The target is peptide-methionine (S)-S-oxide reductase from Neoptera.

Target sequence: MDNTVNHSVVHNNSTPFQTATFGMGCFWGADCLFGATTGVLRTKVGYAGGTKVNPKYRDLGDHTEVISIDFDPTIISYEQLLDLFWNNHEYGLTKKIKRQYMSLILTHSAEQREIANRSRQTEQGKRTPEVIITEIADAGVFYPAEDVVKVQSAKRGGRGLWVN

Starting binder sequence: MTETEKNIAELDRIIEELKTLIKELRARVKKTGSEEVALIVVHTFDIPNIVFFIRKQFEILLEEERAQ

The predicted pose of the binder on its target:
Amino acid sequence: MDNTVNHSVVHNNSTPFQTATFGMGCFWGADCLFGATTGVLRTKVGYAGGTKVNPKYRDLGDHTEVISIDFDPTIISYEQLLDLFWNNHEYGLTKKIKRQYMSLILTHSAEQREIANRSRQTEQGKRTPEVIITEIADAGVFYPAEDVVKVQSAKRGGRGLWVN
Amino acid sequence: MTETEKNIAELDRIIEELKTLIKELRARVKKTGSEEVALIVVHTFDIPNIVFFIRKQFEILLEEERAQ
């Protein structure tokens, strides 16, 4: 289990990986969670799930704040990432919440779509009579957040200091 | 237990306490259902997720200590 050391190393980009994308409220909290998760190789915060071209933090249009997660499937499974997703955000009270903070799973393959649908069905069983409002859709274009928005994320994952 | 192990255990306890508080807040606001209150609950989940990140820094330290 040596990939925890490599989580802090940007140049380990040659490691085979898969990508998961979640909207789960504020992407800074998601970045902290998944950035600290063993088996996650890198995280990127940004905007996805809408149609506006080149969204910005102050002009998102119909996009959601999302975390893009590159992970090593030999260390952590997509199912385990979904467990972290379900256990660490609000997805039942937010029926009317802004699209910016929507509960969202953007899938990168047919396998991920099937797993995500089953996972939501299982979670819905635990929560009934509450209705899970999480949307599942195929991943489209991911727009990375602006450099100013990214400063915190870039300093936490590498050899940089938490406080700078 | 080493001090680093004690710090990790304490952070695990704090994370569980925070999640319990969020569950209580959620139960209290569920009946009112306002969008503004729901958004407050959404943002509150940032707190235990940040504490989890801090916990990871102590895990890295612990692995370094054990490698020595």

All structures and binding outcomes here are computed rather than measured.

Q: The first trial substitutes binder Arg26 to Ala, Phe52 to Gln and Lys56 to Ser. What follows?

A: The substitutions are expected to reduce affinity, so the starting sequence remains the working design. Arg26, in the first helix, forms salt bridges with target Glu90 and Glu130. In the second helix, Phe52 rests on target Leu33 and Ala36, and Lys56 hydrogen-bonds to target Thr38. The variant has no reliable pose, and the loss of charge cannot be separated from the loss of nonpolar surface.

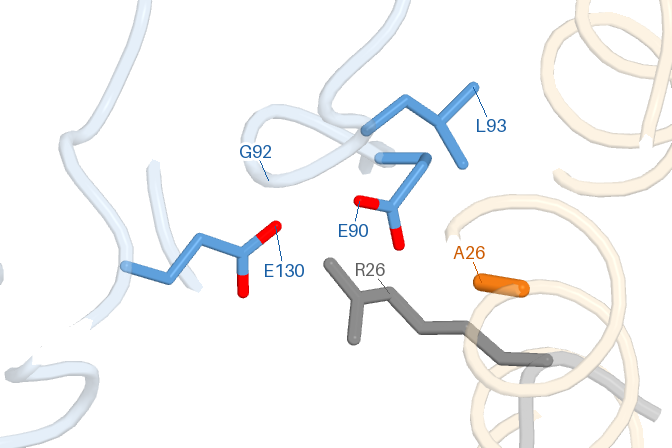
Binder Arg26 to Ala near target Glu90, Leu93 and Glu130, with the old side chain gray, the new one orange and target residues blue. Here and below, any dashes link polar atoms that lie close in one sampled model; the text counts only contacts that most of the models share.

Q: What about binder His43 to Met, Asn49 to Leu and Lys56 to Met?

A: The variant scores below the working design and is dropped. His43 lies against target Tyr101, while Asn49 hydrogen-bonds to the backbone of target Asn88. The nonpolar replacements can make neither that bond nor Lys56's bond to target Thr38, which may be why no dependable pose emerges.

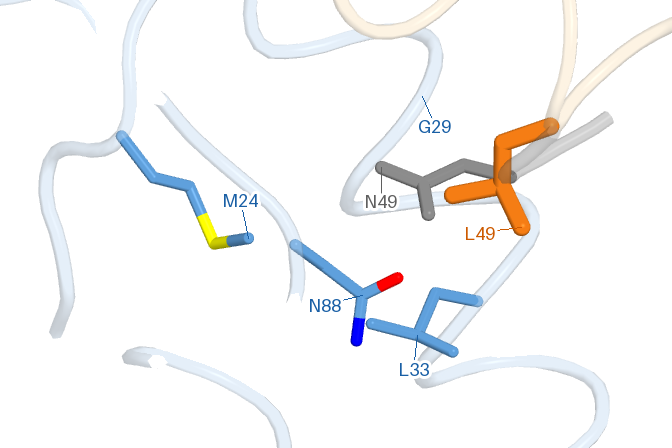
Binder Asn49 to Leu near target Gly29, Leu33 and Asn88.

Q: How does binder Asp46 to Tyr fare?

A: The modelled interface deteriorates sharply, and Asp46 stays. This second-helix residue sits against target Cys26. A bulky ring may not fit there, though the variant's placement is too uncertain to show a clash.

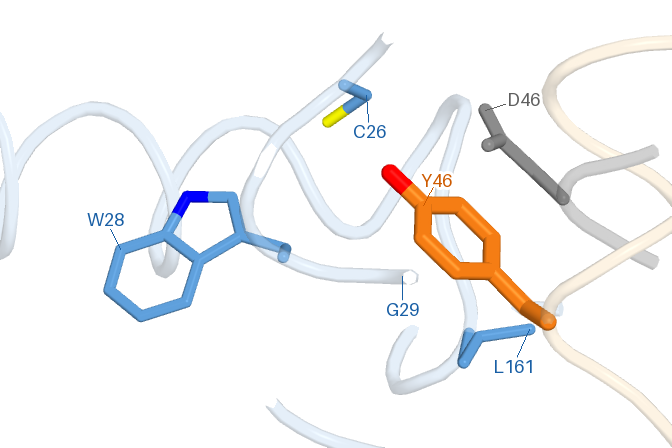
Binder Asp46 to Tyr near target Cys26, Trp28 and Gly29.

Q: And binder Asp46 to Ala?

A: This is also predicted to weaken binding greatly and is set aside. Alanine removes the carboxylate beside target Cys26, and the pose becomes uncertain. Crowding cannot explain this loss, and the contacts do not say why this particular sequence suffers.

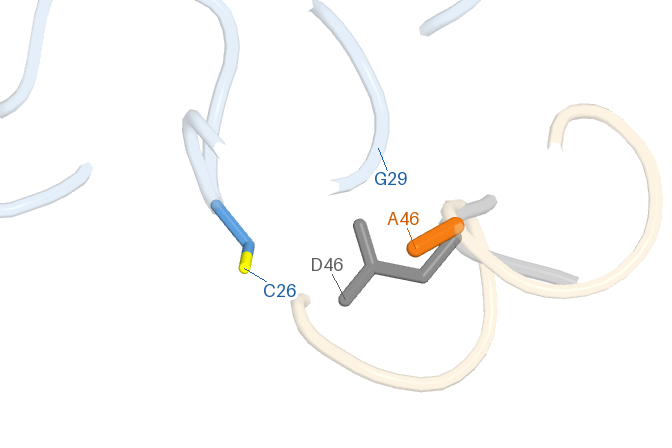
Binder Asp46 to Ala near target Cys26 and Gly29.

Q: What does binder Leu61 to Lys do, late in the second helix?

A: It is expected to enhance affinity greatly, and the variant becomes the working design. Neither side chain touches the target consistently, although binder Val41 now meets target Glu90. Lysine may suit an exposed helix surface better than leucine, but the contacts do not explain so large a gain.

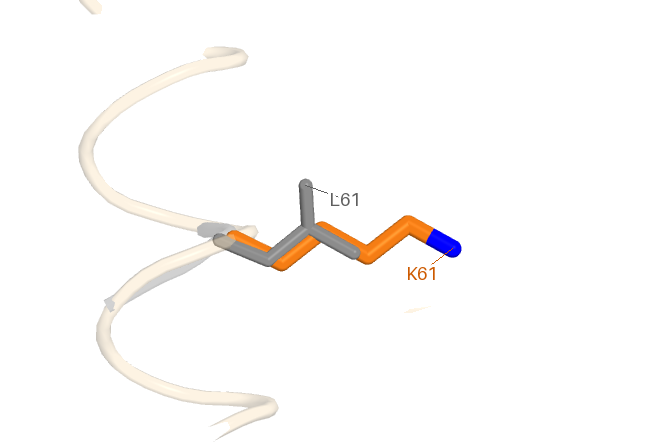
Binder Leu61 to Lys, with no target residue close enough to draw.

Q: With Lys61 in place, what comes of binder Phe52 to Leu?

A: The modelled interface deteriorates, so Phe52 is retained. Its ring covers target Leu33 and Ala36, whereas leucine only grazes them and target Asn88. Binder Val41 also loses its contact with target Glu90. The thinner nonpolar packing may matter in this sequence context.

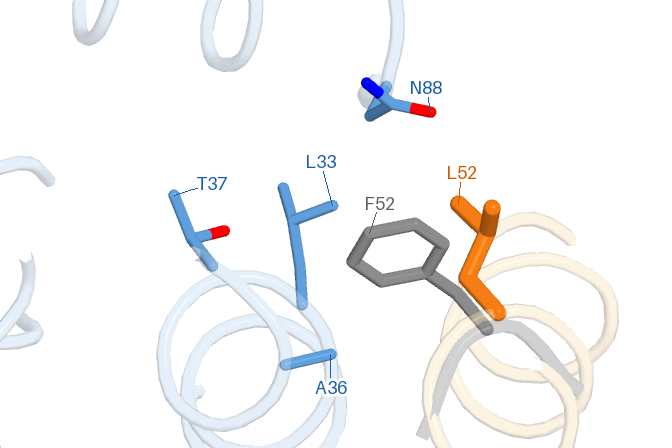
Binder Phe52 to Leu near target Leu33, Ala36 and Asn88.

Q: What happens with binder Ala38 to Asp?

A: The variant scores far below the working design and is discarded. Ala38, early in the second helix, nestles against target Leu93 and Thr94. Aspartate yields no reliable pose, plausibly because a larger, charged group is costly to bury beside a leucine.

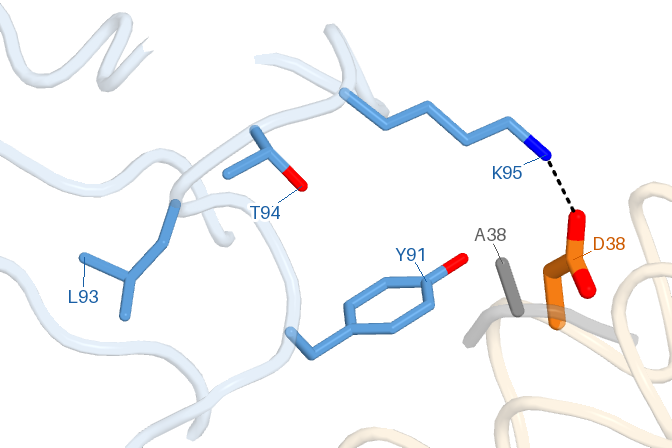
Binder Ala38 to Asp near target Leu93 and Thr94.

Q: How do binder Arg13 to Lys, His43 to Phe and Asp46 to Ala perform together?

A: They are predicted to weaken binding greatly, and none is kept. Arg13, in the first helix, has no lasting target contact. His43 meets target Tyr101, and Asp46 now only brushes target Cys26 and Gly29. The variant cannot be placed with confidence, and these modest contacts do not single out a cause.

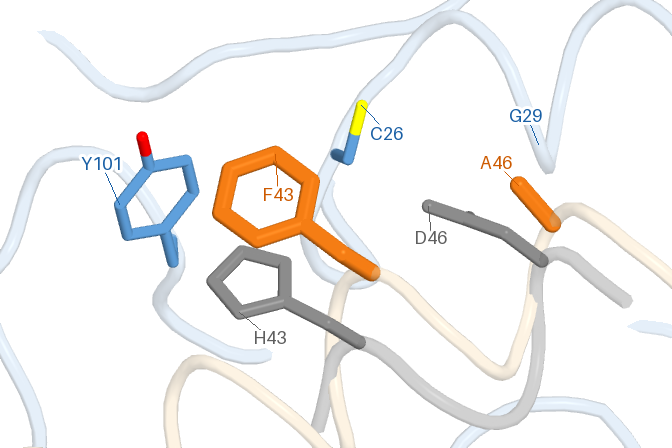
Binder His43 to Phe and Asp46 to Ala near target Cys26, Gly29 and Tyr101.

Q: What is the effect of binder Asn49 to His?

A: A large reduction in affinity is expected, so Asn49 stays. Its compact amide fits against target Gly29 and Leu33 while bonding to the backbone of target Asn88. Histidine gives no settled pose. It can also form hydrogen bonds, so size and geometry probably matter here as well as polarity.

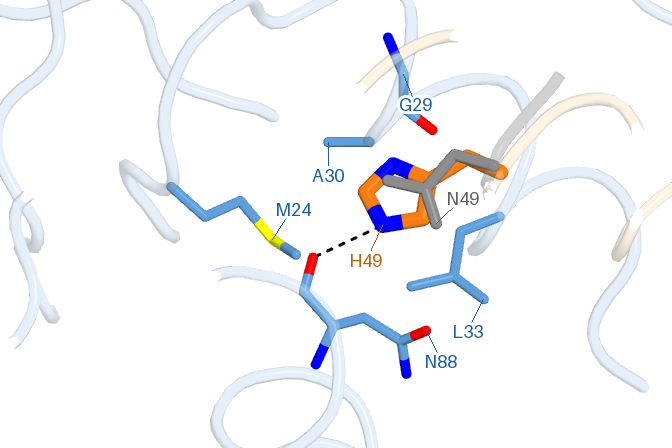
Binder Asn49 to His near target Gly29, Leu33 and Asn88.

Q: Where do binder Glu35 to Lys, Leu39 to Phe and Phe53 to Tyr lead?

A: The modelled interface deteriorates badly, and the working design stands. Glu35 hydrogen-bonds to target Thr94 and lies against target Lys96, so reversing its charge could cause repulsion. Leu39 touches target Tyr101, and Phe53 touches target Cys32 and Ala36. Both grow larger, and with no trustworthy pose, any of the three could be responsible.

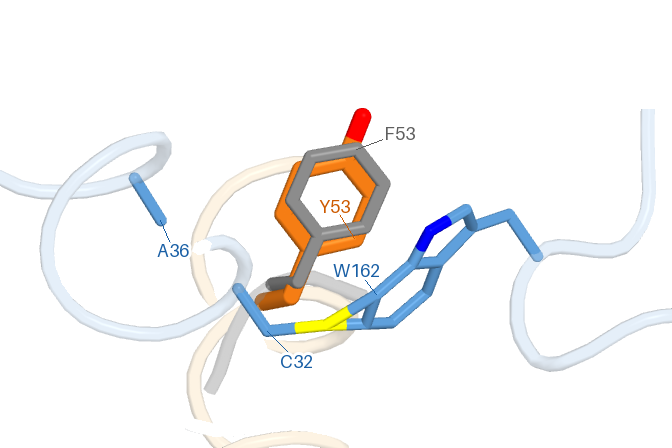
Binder Phe53 to Tyr near target Cys32, Ala36 and Trp162.

Q: What results from binder Arg26 to Lys, Leu39 to Lys and Phe45 to Met?

A: The combination scores far below the working design and is dropped. Lysine keeps the charge at 26 but may not span target Glu90 and Glu130 as arginine does. Position 39 gains a charge beside target Tyr101, and 45 loses the ring lying across target Asn88, His89 and Glu90. The pose is unresolved, as is each substitution's share.

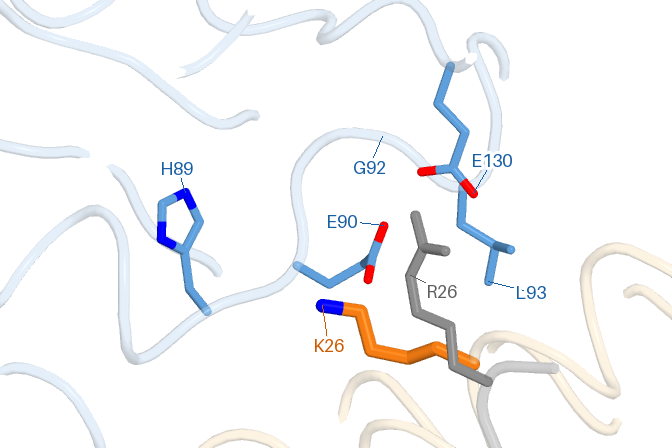
Binder Arg26 to Lys, overlaid on the earlier design's pose, near target Glu90, Leu93 and Glu130.

Q: How does the binder respond to His43 to Phe, Pro48 to Ser and Phe53 to Trp?

A: These substitutions are predicted to strengthen binding, and all three enter the working design. Phe43 reaches target Cys26 as well as Tyr101, and Trp53 keeps the contacts with target Cys32 and Ala36. Position 48 stays clear of the target, though removing proline may steady the second helix.

Elsewhere, binder Asp46 gains a hydrogen bond to the backbone of target Gly29, and binder Ala38 and Val42 meet target Ile97 and Gly25, respectively. Some packing on target Leu93 is lost. No single substitution can take the credit.

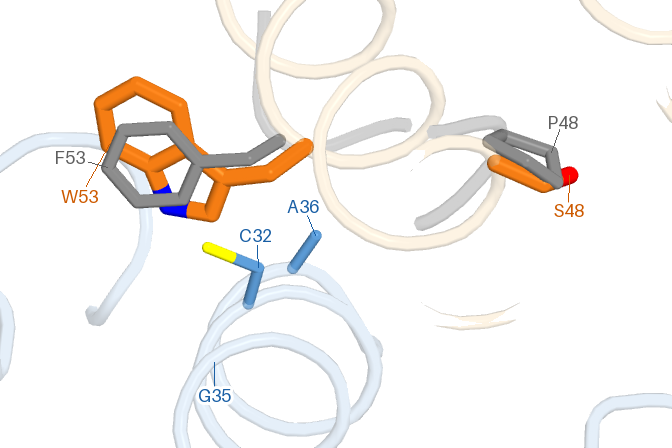
Binder Phe53 to Trp and Pro48 to Ser, shown with target Cys32, Gly35 and Ala36.

Q: What follows from binder Lys19 to Gln, Arg26 to Asn and Phe43 to Ile?

A: Predicted binding weakens greatly, and the variant is set aside without a credible pose. Lys19, in the first helix, hydrogen-bonds to target Asn88, and Phe43 spans target Cys26 and Tyr101. Short, neutral asparagine cannot replace Arg26's salt bridges to target Glu90 and Glu130, a likely contributor, though not tested alone.

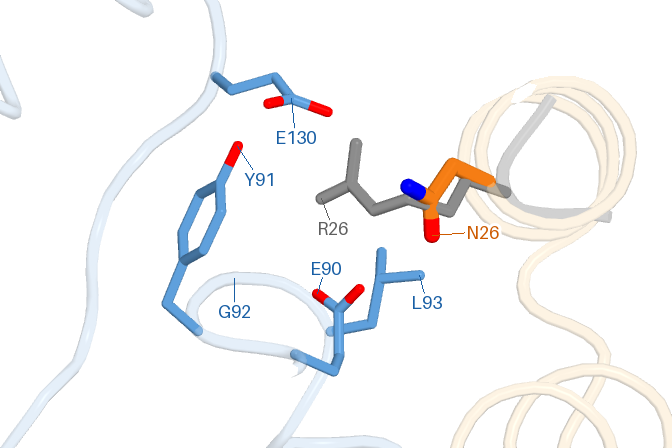
Binder Arg26 to Asn, overlaid on the earlier design's pose, near target Glu90, Leu93 and Glu130.

Q: What about Glu64 to Tyr, near the binder's C-terminus?

A: The variant scores about level with the working design, which keeps Glu64. A salt bridge to target Arg159 disappears, and tyrosine finds no steady partner. Meanwhile, binder Gln57 meets target Leu161, and binder Phe58 and Lys61 meet target Trp162. These changes may offset each other, or this edge may contribute little.

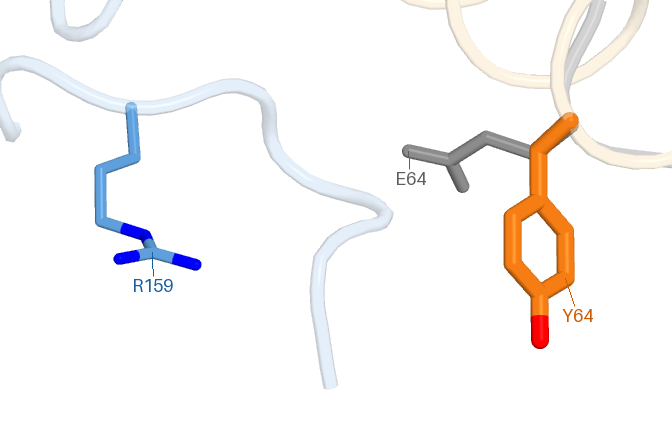
Binder Glu64 to Tyr near target Arg159.

Q: How do binder Leu39 to Val, Asn49 to Lys and Phe52 to Leu turn out?

A: They are expected to reduce affinity sharply and are not carried forward. Valine loses Leu39's contacts with target Ile97 and Tyr101, and Leu52 only skims target Leu33 and Asn88. Lys49 keeps the bond to the backbone of target Asn88 and adds contacts, including target Ala30. However, the binder shifts, and its Ala38, Val42 and Phe43 lose packing. More contacts at one position need not mean a better overall fit.

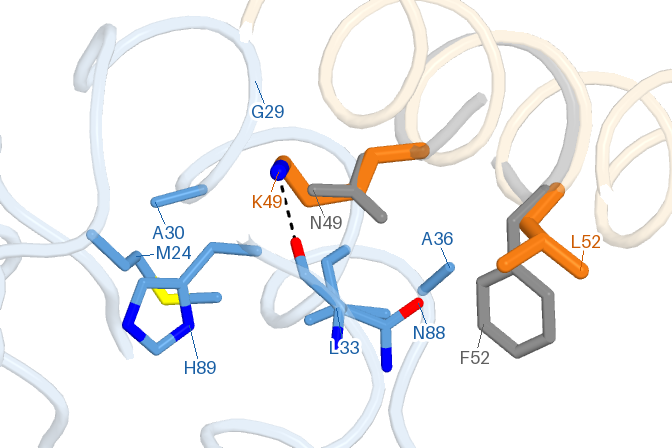
Binder Asn49 to Lys and Phe52 to Leu near target Gly29, Leu33, Ala36 and Asn88.

Q: What do binder Phe43 to His, Asp46 to Ala and Phe52 to Leu do together?

A: The modelled interface improves, and this becomes the working design. His43 keeps target Tyr101 but gives up Cys26. Ala46 still touches target Cys26 without the bond to Gly29, and Leu52 makes only light contact. Binder Val42 gains target Tyr101, while binder Ala38 loses target Ile97.

The contacts do not account for the gain. Ala46 and Leu52 each scored below an earlier working design when tried alone, so their effects appear to depend on the surrounding sequence, which now includes Ser48 and Trp53.

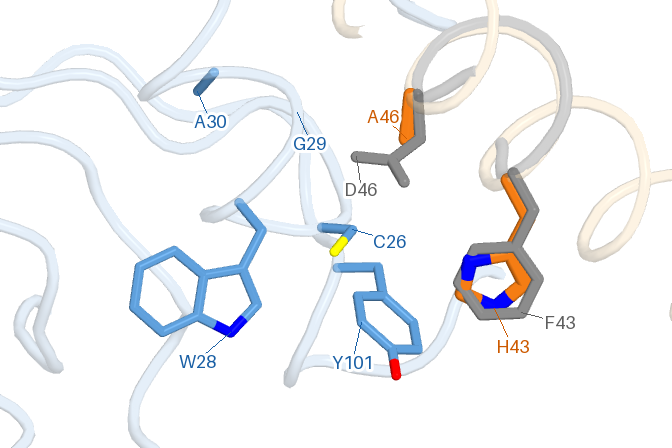
Binder Asp46 to Ala and Phe43 to His near target Cys26, Gly29 and Tyr101.

Q: What comes of binder Leu39 to Met, Val42 to Thr and Phe45 to Arg?

A: The variant scores far below the working design and is dropped, with no dependable pose. Leu39 and Val42 both lean on target Tyr101, Val42 also meets target Gly25, and Phe45 covers target Asn88 to Glu90. Adding a hydroxyl and a charge to this nonpolar face may disrupt its packing, but the effects cannot be separated.

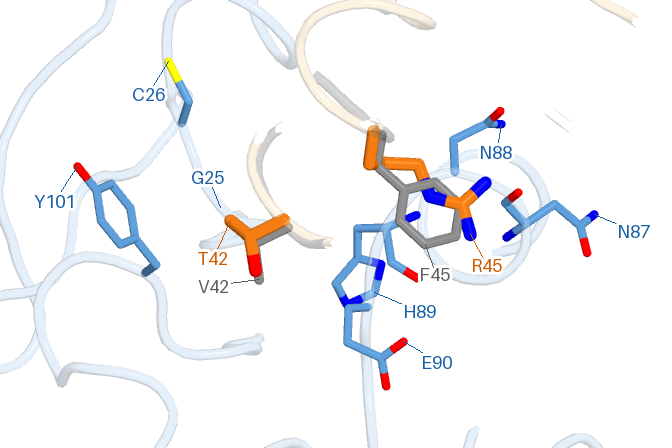
Binder Phe45 to Arg and Val42 to Thr, overlaid on the earlier design's pose, near target Gly25, Asn88, His89, Glu90 and Tyr101.

Q: What does binder Trp53 to Phe change?

A: Predicted affinity is essentially unchanged, and Trp53 stays. Phenylalanine keeps target Cys32 and Ala36 and adds target Gly35 and Arg159. Either ring seems adequate, which suggests that tryptophan's extra bulk is not needed.

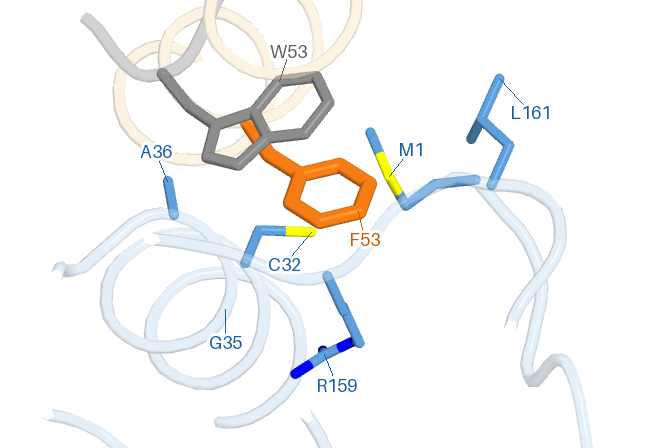
Binder Trp53 to Phe near target Cys32, Gly35, Ala36 and Arg159.

The best design overall carries Asp46 to Ala, Pro48 to Ser, Phe52 to Leu, Phe53 to Trp and Leu61 to Lys. It scores far above the start and has a confidently modelled interface.

Final binder sequence: MTETEKNIAELDRIIEELKTLIKELRARVKKTGSEEVALIVVHTFAISNIVLWIRKQFEIKLEEERAQ

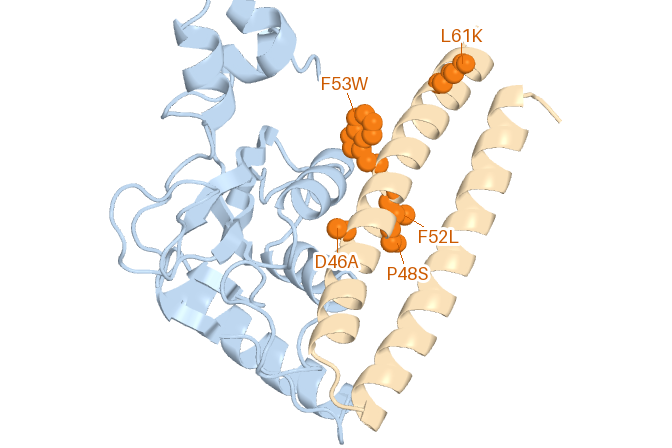
The final complex, with the target pale blue, the binder pale orange and side chains that differ from the start as orange spheres.

Against this target, the predictions favor a binder with Arg26 pairing with target Glu90 and Glu130, supported by binder Lys30 at Glu130. Along the second helix, they favor nonpolar Leu39 and Val42 against target Tyr101, Phe45 across target Asn88 to Glu90, and Phe or Trp at 53 over target Cys32 and Ala36. Most of this evidence comes from combined substitutions. Binder Asn49, a compact amide bonded to the backbone of target Asn88, scores above every variant that replaces it.

Away from the contacts, the predictions favor Lys over Leu at binder position 61, while Ala46 and Leu52 are favored only in a suitable sequence context. They argue against aspartate at binder position 38, a bulky ring at 46 or 49, and combinations that remove Arg26 or put charge at 39 or 45.